# Substitutions in an antibody Fv directed at the RimM PRC barrel domain

The target was the PRC barrel domain of ribosome maturation factor RimM from Alkaliphilus metalliredigens.

Target sequence: EDTFYKADLIGLDGYTVEEVYLGKLVDIIQAGSNEVYVFRDKETNKDILIPAVKEFIPEISLEKKRITVDPIEGM

Starting Fv, numbered sequentially along each chain: VH: QVQLVQSGAEVKKPGASVKVSCKASGYTFTDYNLHWVRQAPGQGLEWMGYIFLEVGVAKYNEKFKGKATMTSDTSASTAYMELSSLRSDDTAVYYCAREGDYNLFMGYWGQGTTVTVSS VL: DIVMTQSPSTLSASVGDRVTITCKASQSSDDPVAWYQQKPGKAPKLLISDTSKLESGVPSRFSGSGSGTEFTLTISSLQPDDFATYFCQQIDGSIWTFGQGTKLEIK

Predicted starting complex, target first:
């Protein structure tokens, strides 16, 4: 089981599986029983919220300093 | 034009609760986050938290966890903030505010709702 | 969490003066700062976003600058409408933090 500390994840770059940049992880917030990742791209000034579940987050790499996101249509 | 219209002033006794509303118009309600800001008499501005309306998730300033509950009704384009277990030091003006069109700062503000808690 | 400390707490000035209000963040970062104006009995008004971007309808005598830990709001020639309380604000992650405010009074 892969457990990450919040401090290790803040600042990682978010990319979709198609290599679309989402921004840097600026926070992890609690939404009920689940966590939500908040990505912020300074170029767009928009926050993108991604549920922290395996279906949406296939990979986290501390070595590459990136989080890979697989967006689901209709989300 | 963006408008945020808040519910009217409230006078409450210690121990009661209050629910303040903030009705938005002039834009697509879920496209922008809404914040709540407190200002006690003669004091500065204090950020209470925000609600990310696209998914209905709230983030609270730690000071207000357990005191404030932020919710929304998307069909009414209305956000709510409920304060529980009121004390006299909860006396303040409470503002809702929307992020700016092209920034994450508070570009649009409601008129404020005065909540007075007195024994 | 960051703390935003404004100086001075109160500033007395005359119409036509150039004034500068300073906001100091407790941590250095690349995060931008906003400035708000508030008049008695009114909601705050966003003047400057992203450290130096003048908001629509705000007079050009207002300007903002800064980086790291120190940010300034400058009013180049005070007008009677400018006597108000001013607040800075910085965003750190999903936390929005206001400075304590600077009251600008007529001398």

All structures and binding effects described here were computed, not measured.

## Round 1: light I91R

With light I91R, the binder was predicted to grip the target far worse, and the starting design remained the parent. Light I91 had only grazed target R40, and the variant could not be placed reliably on the target. Repulsion between the two arginines was a possible cost in this background, but no dependable structure supported that explanation.

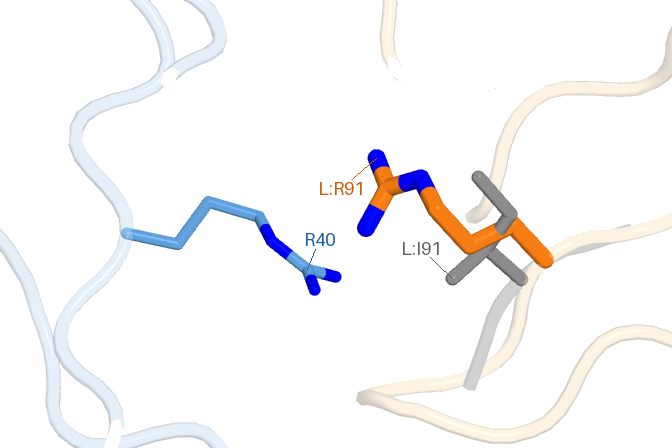
Light I91R beside target R40, with the old side chain in gray, the new one in orange and the target residue in blue. Only one of the repeated predictions is pictured each time, with dashes for its possible hydrogen bonds; a bond that most other predictions lack is treated as absent in the text.

## Round 2: heavy F52N/light I91R

In the modelled complex, heavy F52N/light I91R enhanced affinity, and the variant became the parent. The smaller, polar heavy N52 lay against target L49, as the phenylalanine had. Light R91 packed against target R40 despite their like charges. Since light I91R alone had fared badly, heavy F52N appeared to make the arginine acceptable, although the contacts did not reveal how.

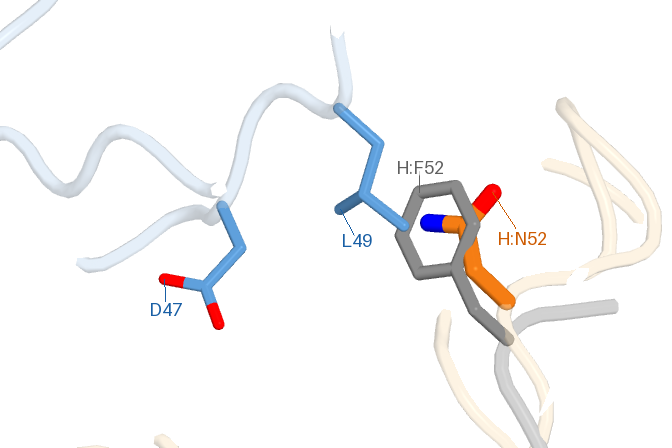
Heavy F52N with target D47 and L49.

## Round 3: light D92E

Light D92E was computed to be a non-event for binding and was not kept. Neither aspartate nor the longer glutamate made a lasting target contact from this CDR-L3 position, consistent with the neutral result.

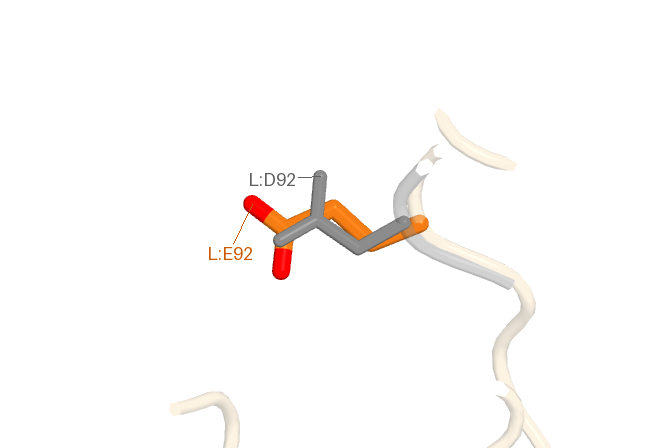
Light D92E, with no target residue near enough to draw.

## Round 4: heavy L34I/V55L

In terms of predicted binding, heavy L34I/V55L improved on the parent, and both substitutions were carried forward. In CDR-H2, heavy V55 had rested against target L49, whereas the longer leucine reached target P51 as well. Heavy position 34 had no persistent target contact before or after. Wider nonpolar coverage by heavy L55 was a plausible explanation, but neither substitution was tested alone.

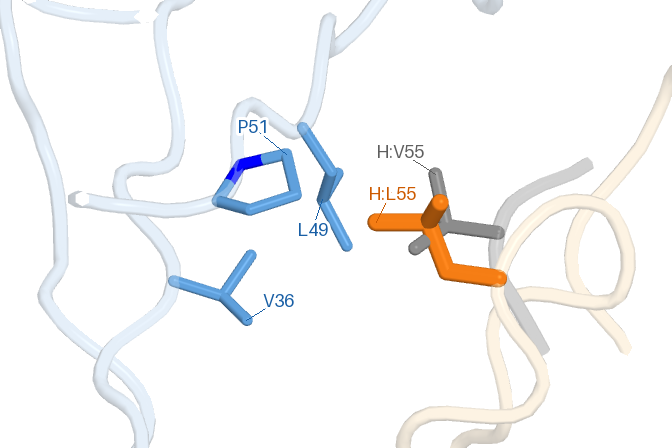
Heavy V55L with target V36, L49 and P51.

## Round 5: heavy Y102L

With heavy Y102L, the binder's predicted grip was about the same, and the parent was retained. Tyrosine and leucine both hydrogen-bonded to target N45 through the CDR-H3 backbone, an interaction that evidently did not require the aromatic ring.

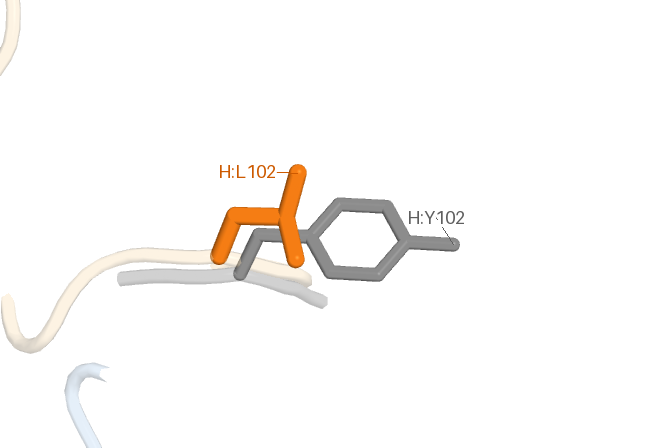
Heavy Y102L, with no target residue within drawing range.

## Round 6: heavy L104F/light S94E

The heavy L104F/light S94E variant sharply reduced computed affinity and was discarded. In the parent, heavy L104 nestled against target R40, N45 and D47, while light S94 hydrogen-bonded to target D27. The variant had no reliable bound structure. A rigid ring might have crowded the first site, and glutamate might have been repelled by target D27, but the effects could not be separated.

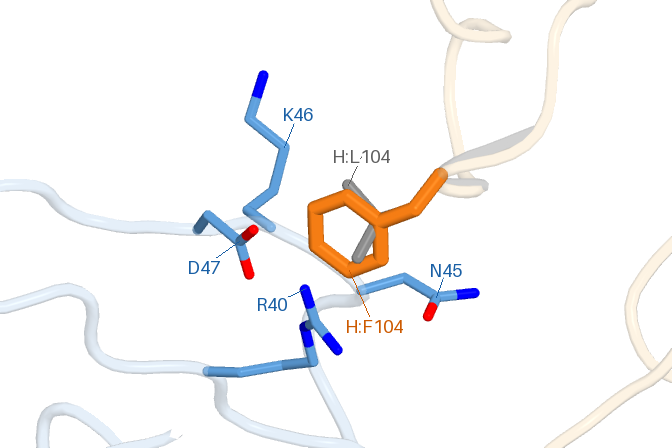
Heavy L104F laid onto the parent's pose, with target R40, N45, K46 and D47.

## Round 7: heavy L55A/A58I

Heavy L55A/A58I amounted to a large predicted loss for binding and was dropped. Heavy L55 had covered target L49 and P51, and heavy A58 had brushed target I29. The variant's placement was uncertain, so lost hydrophobic packing at the first position and excess branched bulk at the second both remained conjectures.

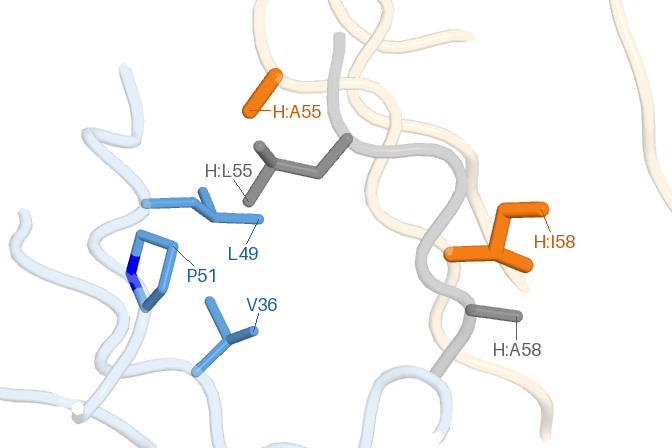
Heavy L55A/A58I with target V36, L49 and P51.

## Round 8: heavy N103D/L104V

For modelled binding, heavy N103D/L104V was a step backward, and the parent stood. Heavy N103 had lightly touched target N45, whereas the aspartate made a backbone hydrogen bond to target K46. The shorter heavy V104 merely skimmed target N45 and K46, giving up leucine's packing against target R40, N45 and D47.

Target N45 also changed partners, losing hydrogen bonds with heavy Y102 and light D50 while gaining them with light R91. The new bonds apparently did not make up for the losses.

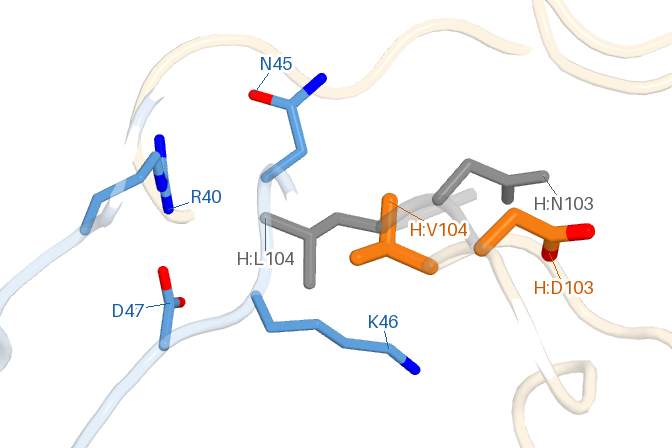
Heavy N103D/L104V with target R40, N45, K46 and D47.

## Round 9: light R91Q/G93R

With light R91Q/G93R, the binder was expected to hold the target about as well as before, and the pair was not adopted. Light Q91 removed a positive charge beside target R40 but also lost most of the packing there. Light R93 preserved glycine's backbone hydrogen bond to that residue, and heavy K59 no longer lay near target K6. Reduced repulsion and reduced packing may have offset each other.

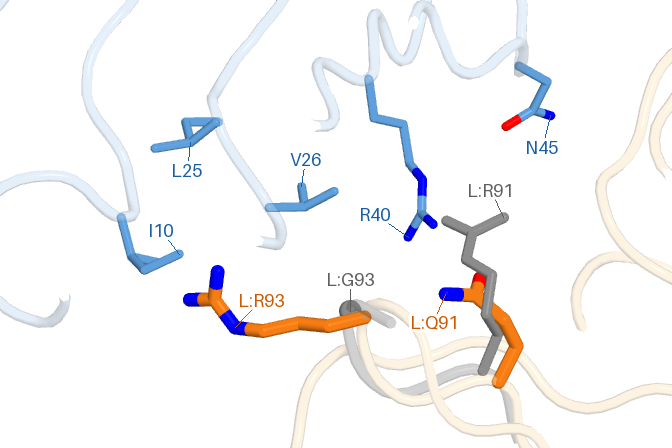
Light R91Q/G93R with target I10, L25, V26, R40 and N45.

## Round 10: heavy D31E/Y50I

The heavy D31E/Y50I variant was predicted to lower affinity greatly and was set aside. Heavy D31 had made a backbone hydrogen bond to target K46, and heavy Y50 had just reached target I29 and V38. No trustworthy complex emerged, and these modest contacts did not explain so large a loss.

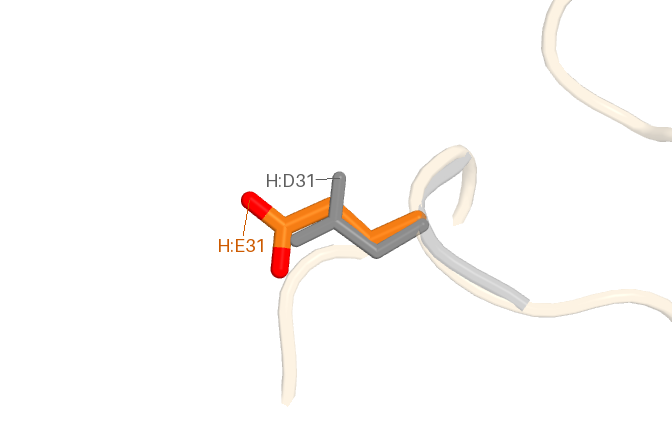
Heavy D31E laid onto the parent's pose, with no target residue close enough to show.

## Round 11: heavy Y32P/light W96S

Heavy Y32P/light W96S came out as a loss for computed binding, leaving the parent unchanged. The faint contacts of heavy Y32 with target K46 and of light W96 with target R40 disappeared. Light R91 exchanged its packing against target R40 for a salt bridge with target D47, and heavy L104 gained contact with target K46. One or both aromatic residues may have helped to position the loops while contributing little direct contact.

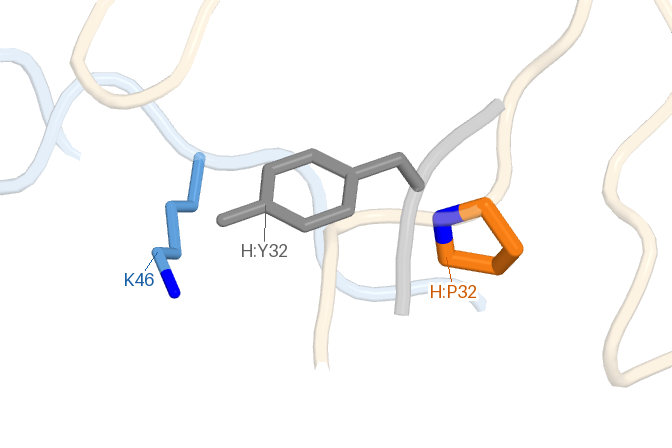
Heavy Y32P with target K46.

## Round 12: heavy Y102W

In terms of predicted binding, heavy Y102W was neither a gain nor a loss, and it was not kept. Tryptophan maintained tyrosine's backbone hydrogen bond to target N45, and its larger ring found no additional contact.

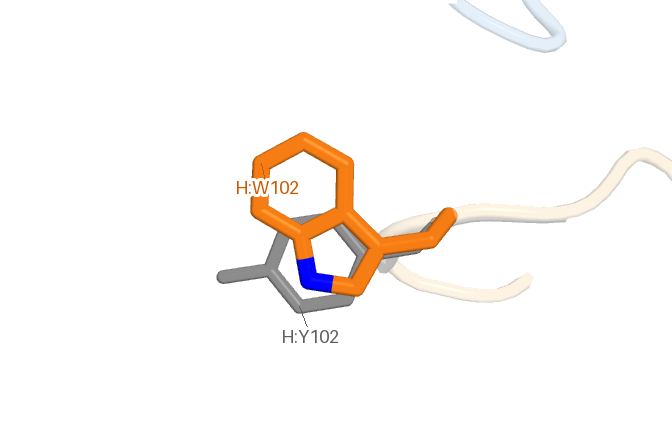
Heavy Y102W, with no target residue near enough to include.

## Round 13: heavy K59Y

With heavy K59Y, the modelled grip was far weaker, and the parent was retained. Heavy K59 had formed a salt bridge with target D27 and lain against target I29, although it also sat near the like-charged target K6. The variant could not be positioned with confidence. A neutral tyrosine could not replace the salt bridge, suggesting that lysine's charge, its slender shape or both mattered here.

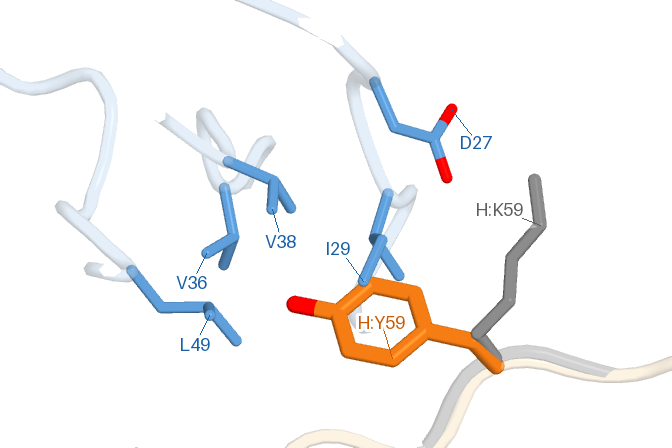
Heavy K59Y laid onto the parent's pose, with target D27, I29, V36, V38 and L49.

## Round 14: heavy Y50A/light G93P

The heavy Y50A/light G93P variant strongly reduced predicted affinity and was rejected. Heavy Y50 had grazed target I29 and V38, and the light G93 backbone had hydrogen-bonded to target R40. No dependable binding geometry was found. Proline, which restricts the backbone and lacks an amide hydrogen, might have disrupted that bond. Losing the tyrosine, as in round 10, was also a possible cause.

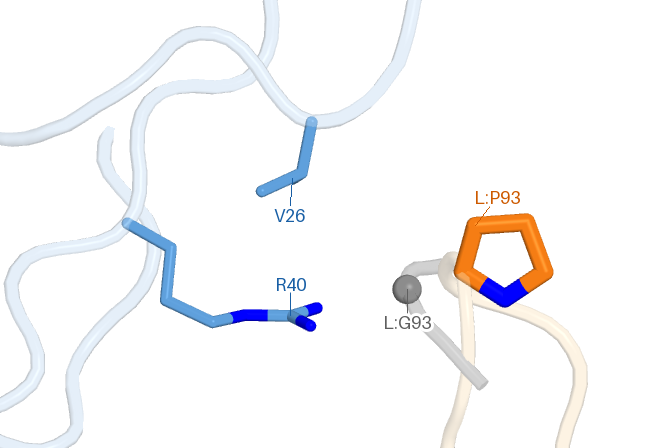
Light G93P laid onto the parent's pose, with target V26 and R40.

## Round 15: heavy V57W/N103S

Heavy V57W/N103S registered as a large loss for modelled binding and was not carried forward. Heavy V57 had fitted against the nonpolar target residues I29, A31 and V36, while heavy N103 had only brushed target N45. The variant's bound arrangement was unresolved. Tryptophan may have been too large for valine's site, though a contribution from the serine could not be excluded.

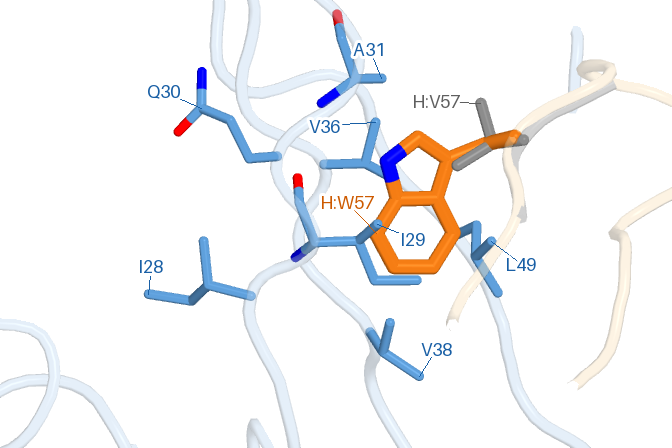
Heavy V57W laid onto the parent's pose, with target residues including I29, A31 and V36.

## Round 16: heavy N52W

For computed binding, heavy N52W was a long step backward, and the parent stood. Heavy N52 had sat against target L49, whereas the tryptophan variant yielded no credible complex. Together with round 2, this suggested that a large aromatic residue fitted poorly here, at least with light R91 present.

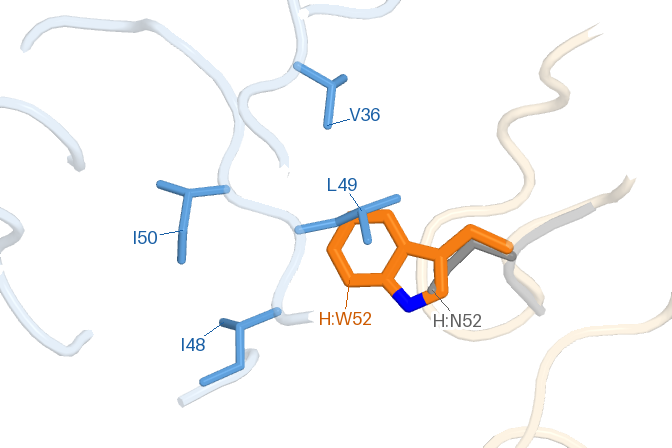
Heavy N52W laid onto the parent's pose, with target V36, I48, L49 and I50.

## Round 17: heavy N52L/V57T

With heavy N52L/V57T, the binder was predicted to hold the target far less well, and the pair was discarded. Heavy N52 had contacted target L49, and heavy V57 had contacted target I29, A31 and V36. The new contacts could not be assigned reliably. Threonine may have brought a hydroxyl onto a nonpolar surface, or leucine may have lacked the shape or polarity that suited asparagine to its site.

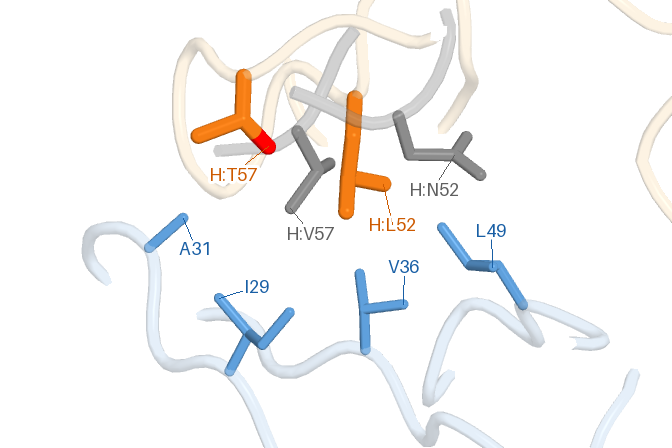
Heavy N52L/V57T with target I29, A31, V36 and L49.

## Round 18: heavy Y102S

The heavy Y102S variant enhanced predicted affinity and became the parent. Serine packed against target N45 in place of the earlier backbone hydrogen bond. Neighbouring heavy N103 gained a backbone-to-backbone hydrogen bond with target N45 and a hydrogen bond to target D47, and light R91 also bonded to target N45.

Heavy L104 lost its packing against target R40 and D47, and heavy K59 was no longer close to target K6. Since leucine and tryptophan had been neutral here, serine's small size may have let CDR-H3 settle against the target strand.

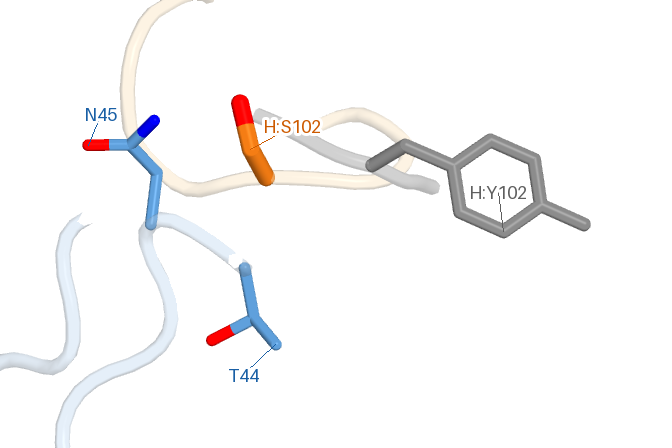
Heavy Y102S with target T44 and N45.

## Heavy L34I/F52N/V55L/Y102S with light I91R

The best design combined the substitutions from rounds 2, 4 and 18. It was predicted to bind far better than the starting Fv, and its interface was modelled with confidence.

Final sequence: VH: QVQLVQSGAEVKKPGASVKVSCKASGYTFTDYNIHWVRQAPGQGLEWMGYINLELGVAKYNEKFKGKATMTSDTSASTAYMELSSLRSDDTAVYYCAREGDSNLFMGYWGQGTTVTVSS VL: DIVMTQSPSTLSASVGDRVTITCKASQSSDDPVAWYQQKPGKAPKLLISDTSKLESGVPSRFSGSGSGTEFTLTISSLQPDDFATYFCQQRDGSIWTFGQGTKLEIK

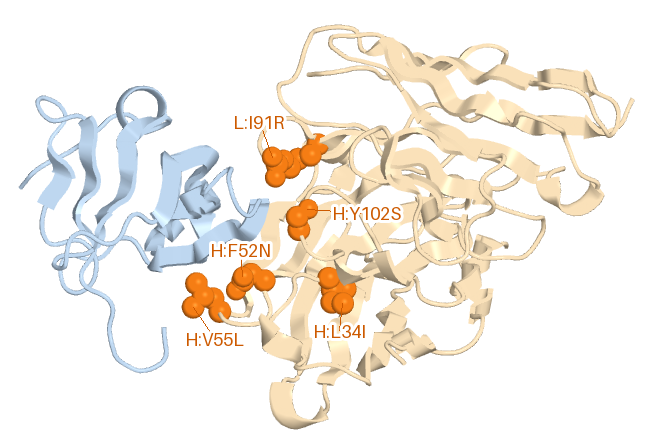
The final complex, with the target in pale blue, the binder in pale orange and side chains that differ from the start as orange spheres.

## What the predictions favored against this target

In CDR-H2, the predictions favored moderately sized side chains on the target's nonpolar strand surface: heavy V57 against target I29, A31 and V36, heavy L55 against target L49 and P51, and the compact, polar heavy N52 beside target L49. Target D27 was suited by a positive partner, heavy K59, and a small hydrogen-bonding one, light S94.

Around target N45 and D47, they favored a small residue at heavy 102, with hydrogen bonds from heavy N103 and aliphatic packing from heavy L104. Light G93 offered its backbone to target R40, and light D31 formed a salt bridge with target K42. Light R91 was accommodated near both positive residues, but only in designs carrying heavy N52.

The clearest changes to avoid were tryptophan at heavy 52, tyrosine at heavy 59 and light I91R on its own. Paired substitutions argued less directly against shortening heavy L55, adding bulk or polarity at heavy 57, resizing heavy L104, placing an acid beside target D27, introducing proline at light 93, or removing the aromatic rings of heavy Y32, heavy Y50 and light W96.